# Nanobody design against a Planctomycetota CheY

The target is CheY, a two-component system chemotaxis response regulator from Planctomycetota.

Target sequence: MSKPVILCIDDQREVLAALIKDLEPFAEFFDIIDAENAEDAGAVLDDMIDRGMPVALIISDHVMPGITGVALLTQIRSRGDLPHTRKLLLTGLATHEDTIRAINEAAIDQYIAKPWHADQLHETVGRLVTQYILDVYPDSYQPFLPILNQDVILDRMQHGQGPHGDR

Starting nanobody sequence: QVQLVESGGGLVQPGGSLRLSCAASGFPFDIIWMSWVRQAPGEGFEWVSSILGDDIKRDGDSAKGRFTTSRDDAKNTLYLQMSNLQPEDTGVYYCATGNFYSSIYGAKSWGQGTQVTVSS

All structures and effects on binding described here are computational predictions, not measurements.

## Phenylalanine 27 to glutamate

The first mutation puts an acid in place of the binder's CDR1 residue Phe27 (numbering is sequential along each chain). The starting design has no reliable placement on the target, so the ring's contacts are unknown. The variant ranks worse and is dropped. It cannot be placed either, which leaves no structural explanation.

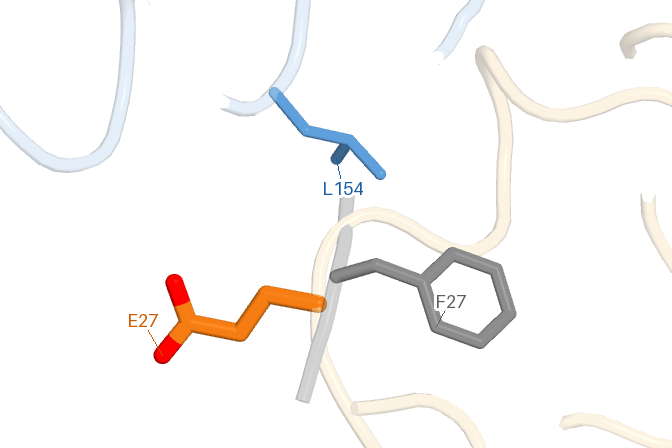
Phenylalanine 27 to glutamate, with the old side chain in gray, the new one in orange and target Leu154 in blue. These views use one predicted model apiece and draw its polar contacts as dashes; the text goes by what most predictions agree on, which may be fewer bonds.

## Aspartate 30 to glutamate

This mutation lengthens CDR1 Asp30, whose contacts are likewise unknown, while keeping its charge. The variant outperforms the start in silico and becomes the incumbent. The nanobody now settles into a defined position, but Glu30 makes no consistent contact with the target, so a direct interaction does not explain the gain.

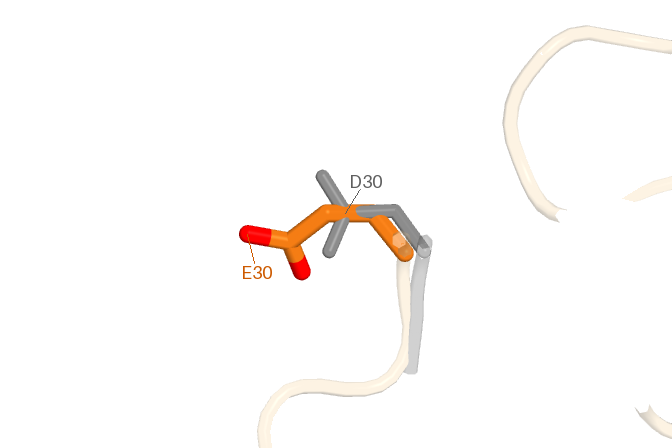
Aspartate 30 to glutamate, with no target residue near enough to draw.

## Tryptophan 33 to glutamine

In the incumbent, CDR1 Trp33 lies against target Pro146 and Gln150. It hydrogen-bonds to the backbone of Pro146, and its own backbone bonds to Gln150. Glutamine is strongly disfavored by the calculation, and Trp33 stays. The variant has no dependable binding mode, probably because glutamine can donate a hydrogen bond but cannot replace the broad, rigid indole surface against the proline.

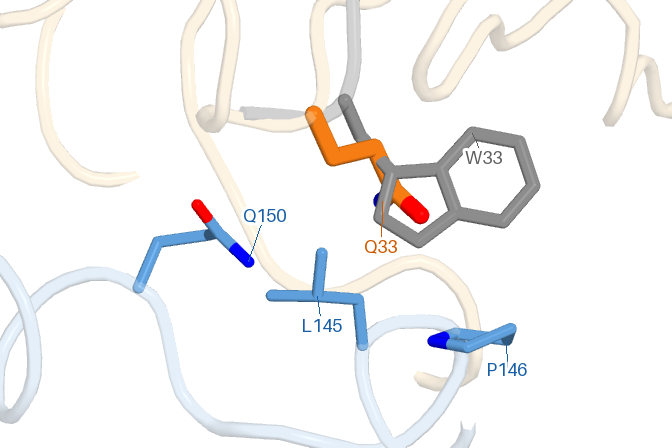
Tryptophan 33 to glutamine, beside target Leu145, Pro146 and Gln150.

## Isoleucine 104 to tyrosine

CDR3 Ile104 touches a largely nonpolar patch of target Pro25, Phe26, His122 and Ile147, and its backbone hydrogen-bonds to target Asn149. The tyrosine variant is predicted to bind more weakly and is set aside. Its placement is uncertain; a longer ring with a polar tip may fit this patch less well than isoleucine.

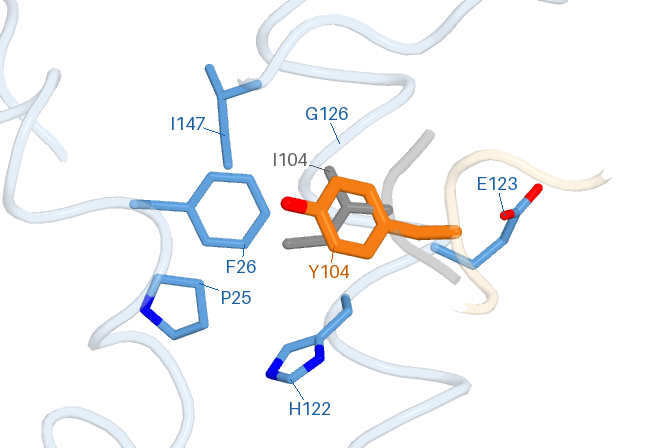
Isoleucine 104 to tyrosine, among target Pro25, Phe26, His122, Glu123, Gly126 and Ile147.

## Leucine 52 to aspartate, glycine 98 to leucine and serine 102 to aspartate

CDR2 Leu52 rests on target Leu145 and Pro146. In CDR3, Gly98 grazes target Gln150, while Ser102 has no regular partner. Mutating all three ranks far worse, and none of the changes is kept. No reliable complex emerges. A charge against the nonpolar Leu145 and Pro146 is a plausible cause, as is crowding at position 98, but the effects cannot be separated.

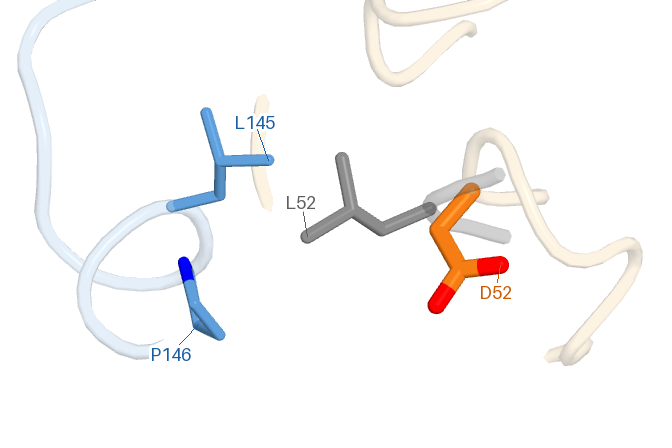
Leucine 52 to aspartate, beside target Leu145 and Pro146.

## Isoleucine 32 to phenylalanine

CDR1 Ile32 sits against Gln150 and Leu154 on a target helix. Phenylalanine is predicted to bind more tightly, and this variant becomes the incumbent. The ring contacts target Gln150 and Ile153. Elsewhere, binder Thr97 gains a hydrogen bond to Gln150, and binder Lys108 gains a salt bridge with target Asp151. The larger, flat side chain may seat the nanobody better on the helix, bringing these polar pairs into reach.

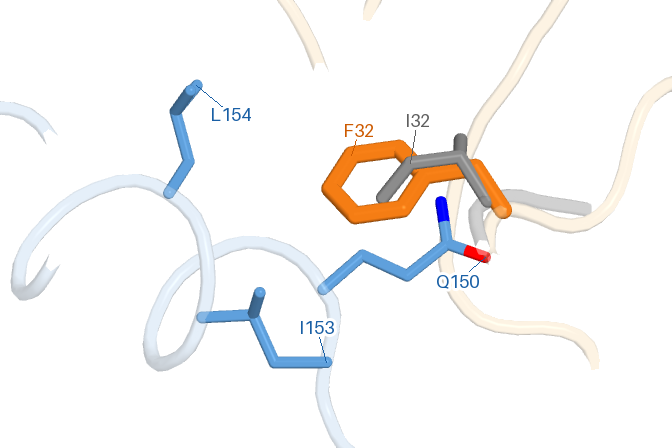
Isoleucine 32 to phenylalanine, beside target Gln150, Ile153 and Leu154.

## Alanine 107 to methionine

Ala107, in CDR3, has no persistent contact with the target. The longer methionine is favored by the calculation and is carried forward. Met107 finds no regular partner on the target either, so the contacts leave this improvement unexplained.

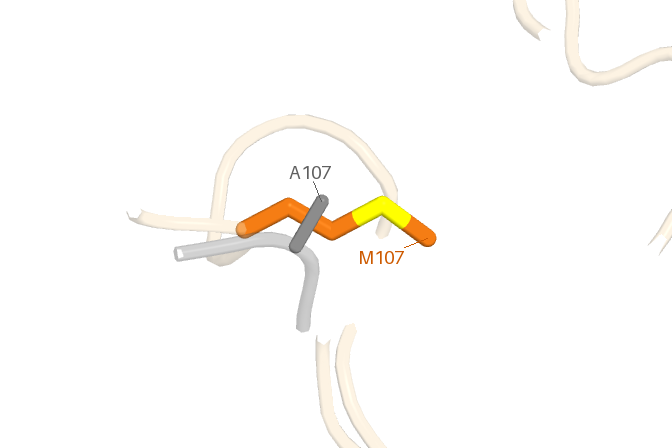
Alanine 107 to methionine, with no target residue close enough to show.

## Glycine 98 to aspartate

CDR3 Gly98, which only brushes target Gln150, now changes alone. The aspartate variant underperforms by a wide margin in silico, so glycine remains. The nanobody loses its defined position. There may be little room for a side chain here, or the loop may need glycine's backbone freedom. Either reading also fits the earlier triple variant containing Leu98.

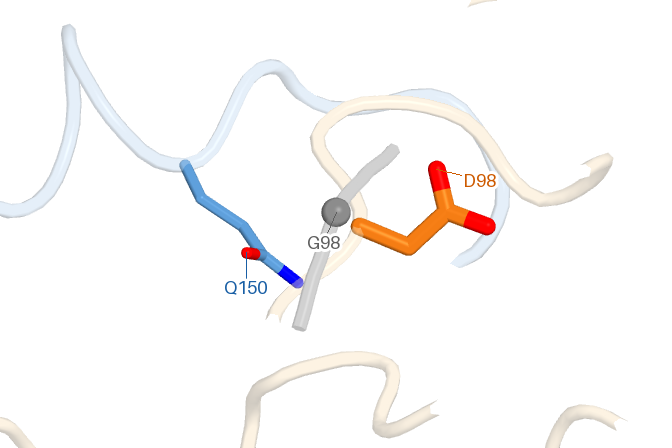
Glycine 98 to aspartate, beside target Gln150.

## Proline 28 to lysine

CDR1 Pro28 makes a nonpolar contact with target Met157. Lysine is predicted to be very harmful and is not adopted. The variant cannot be positioned with confidence. Proline probably both stiffens the loop and offers methionine a compact hydrophobic surface, roles that a flexible, charged side chain would fill poorly.

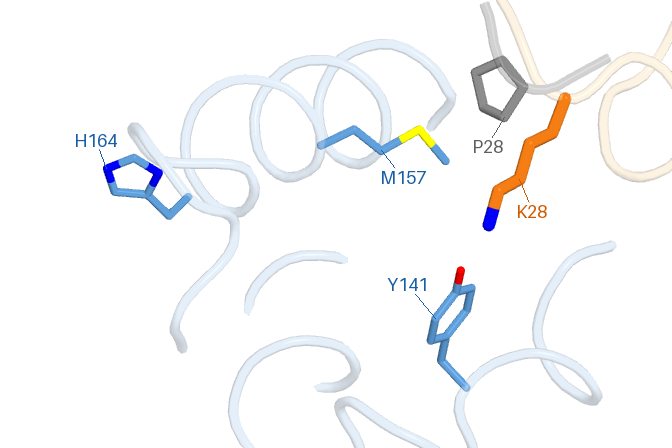
Proline 28 to lysine, near target Tyr141, Met157 and His164.

## Tyrosine 101 to serine

CDR3 Tyr101 spans target Phe26, His122, Gly126 and Ile147, and hydrogen-bonds to target Asn149. The serine variant ranks worse, leaving the incumbent in place. The modelled complex persists, and the backbone of binder Gly98 gains a hydrogen bond to target Gln150, but Ser101 holds no lasting contact. Its hydroxyl apparently cannot stand in for tyrosine without the ring's reach and surface.

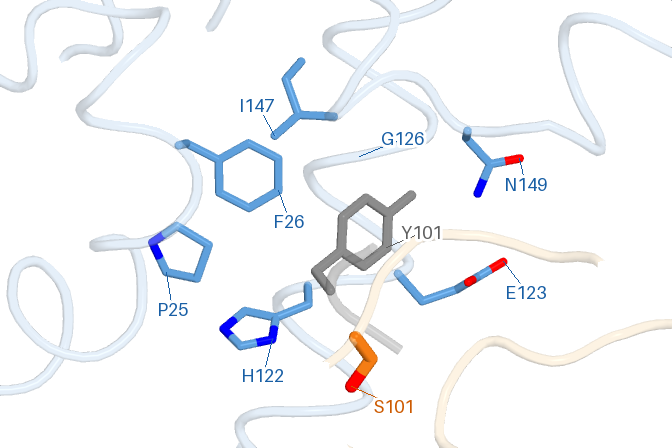
Tyrosine 101 to serine, among target residues including Phe26, His122, Gly126, Ile147 and Asn149.

## Serine 102 to glutamine

CDR3 Ser102 does not consistently touch the target. Glutamine is predicted to be harmless, ranking about the same, and the incumbent keeps serine. Gln102 hydrogen-bonds to target Glu24 and rests on Pro25. Binder Asn99 gains a hydrogen bond to target Glu123 and binder Tyr105 meets target Asp119, while binder Tyr101 loses its bond to Asn149. The gains and the loss may offset each other, and exposed hydrogen bonds often add little because water competes for them.

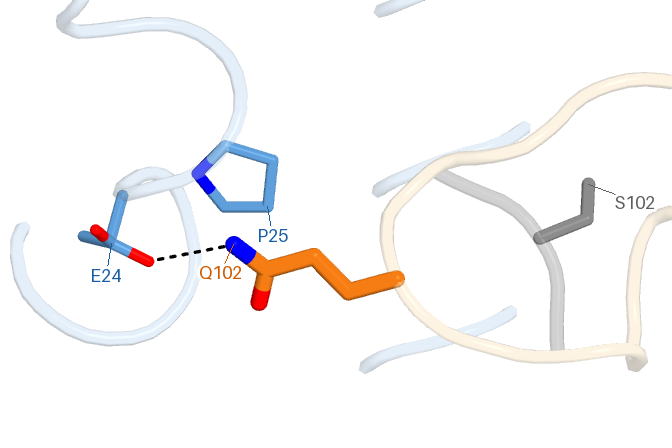
Serine 102 to glutamine, with the old binder laid onto the new pose beside target Glu24 and Pro25.

## Phenylalanine 32 to valine

The incumbent's CDR1 Phe32 lies against target Gln150 and Ile153. The valine variant is predicted to bind far more weakly and is discarded. It yields no trustworthy arrangement of the two chains. Hydrophobicity alone seems insufficient: valine, smaller even than the original isoleucine, probably covers too little of the helix.

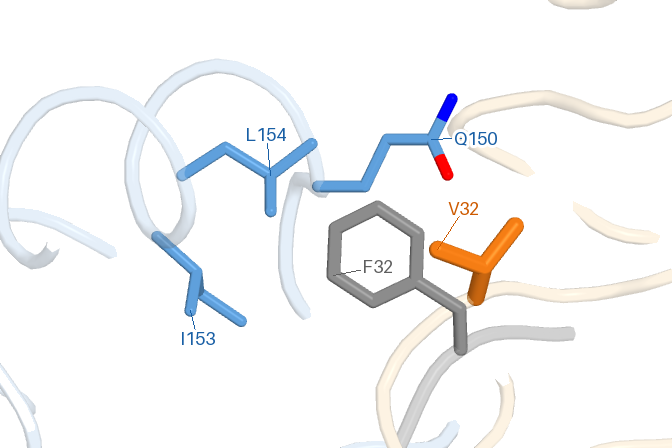
Phenylalanine 32 to valine, beside target Gln150, Ile153 and Leu154.

## Arginine 58 to tyrosine

Arg58, in CDR2, has no stable partner on the target. Exchanging its positive charge for a neutral aromatic ring is predicted to be helpful, and the variant becomes the incumbent. Tyr58 also makes no sustained contact, so any benefit is presumably indirect.

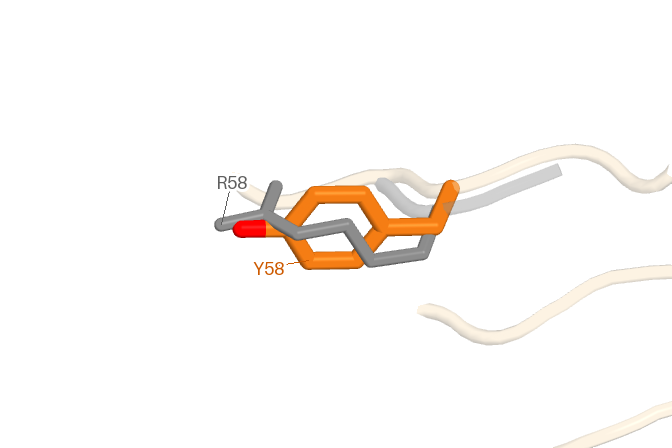
Arginine 58 to tyrosine, with no target residue within drawing range.

## Isoleucine 31 to leucine, tyrosine 105 to aspartate and lysine 108 to histidine

CDR1 Ile31 touches target Leu145 and His164. In CDR3, Tyr105 has no consistent contact, while Lys108 forms salt bridges with target Glu123 and Asp151. The triple variant outperforms the incumbent in silico, and all three mutations are carried forward.

Leu31 retains only the Leu145 contact, Asp105 has no regular partner, and His108 trades the salt bridges for a hydrogen bond to target Gln150. Binder Phe32 also loses a contact with target Leu154. The new bond may help, and the salt bridges appear dispensable in this combination, but no single mutation can be credited.

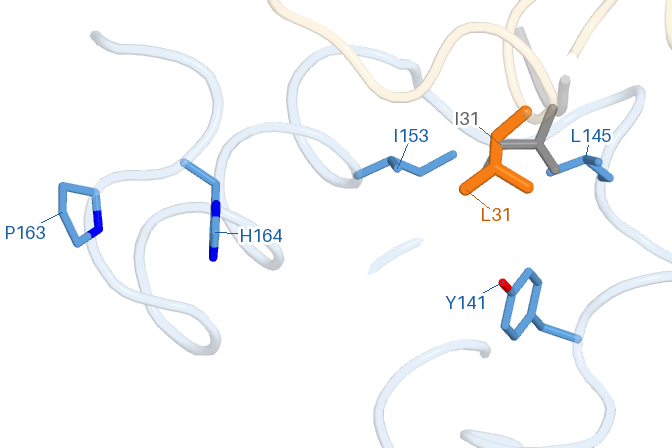
Isoleucine 31 to leucine, near target Tyr141, Leu145, Ile153, Pro163 and His164.

## Phenylalanine 32 to asparagine

This mutation puts a small amide in place of the CDR1 ring that contacts target Gln150 and Ile153. The calculation strongly disfavors it, and Phe32 stays. The variant's placement is unreliable. Taken with the isoleucine and valine results, this suggests that the position benefits from a large nonpolar face, which asparagine lacks.

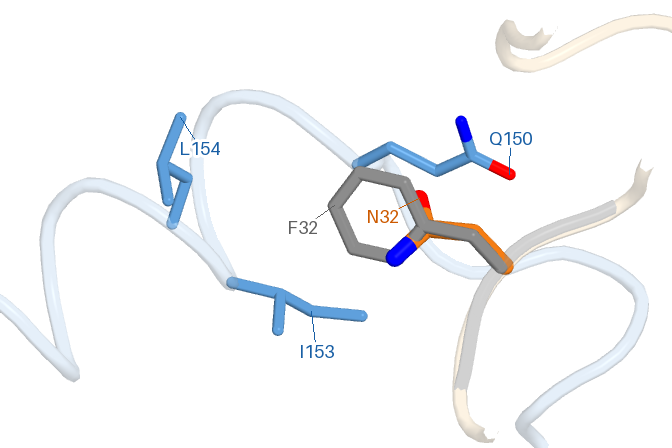
Phenylalanine 32 to asparagine, with the variant laid onto the earlier design's pose beside target Gln150, Ile153 and Leu154.

## The resulting design and what the predictions favor

The best design overall is the variant that introduces Leu31, Asp105 and His108 on top of Glu30, Phe32, Tyr58 and Met107. It ranks far better than the start, and its predicted interface is moderately confident.

Final sequence: QVQLVESGGGLVQPGGSLRLSCAASGFPFELFWMSWVRQAPGEGFEWVSSILGDDIKYDGDSAKGRFTTSRDDAKNTLYLQMSNLQPEDTGVYYCATGNFYSSIDGMHSWGQGTQVTVSS

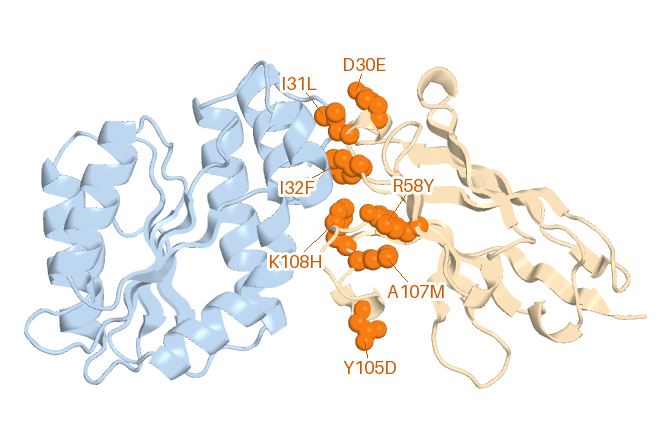
The whole final complex, with the target in pale blue, the binder in pale orange and side chains that differ from the start as orange spheres.

The predictions favor a binder that surrounds target Gln150 with hydrogen-bond partners and covers the neighboring nonpolar surface. Binder Thr97, His108 and the backbone of Trp33 all bond to Gln150, while binder Asn99 bonds to its backbone and touches target Asn149.

Aromatic side chains are preferred at three binder positions: Phe32 against target Gln150 and Ile153, Trp33 on Pro146, and Tyr101 across Phe26, His122 and Gly126 with a hydrogen bond to Asn149. Other nonpolar residues complete the modelled interface, with binder Pro28 on target Met157, Leu31 on Leu145, Leu52 on Leu145 and Pro146, and the untested Phe100 on Ile147. Binder Glu30, Tyr58 and Met107 are each favored, although contacts do not show why.

On the binder, the calculations argue against smaller side chains at positions 32, 33 and 101, and against lysine at 28 or aspartate at 98. In the earlier designs they also disfavor glutamate at 27 and tyrosine at 104. Aspartate at 52 and leucine at 98 are suspect, but the evidence against them comes only from a combined variant.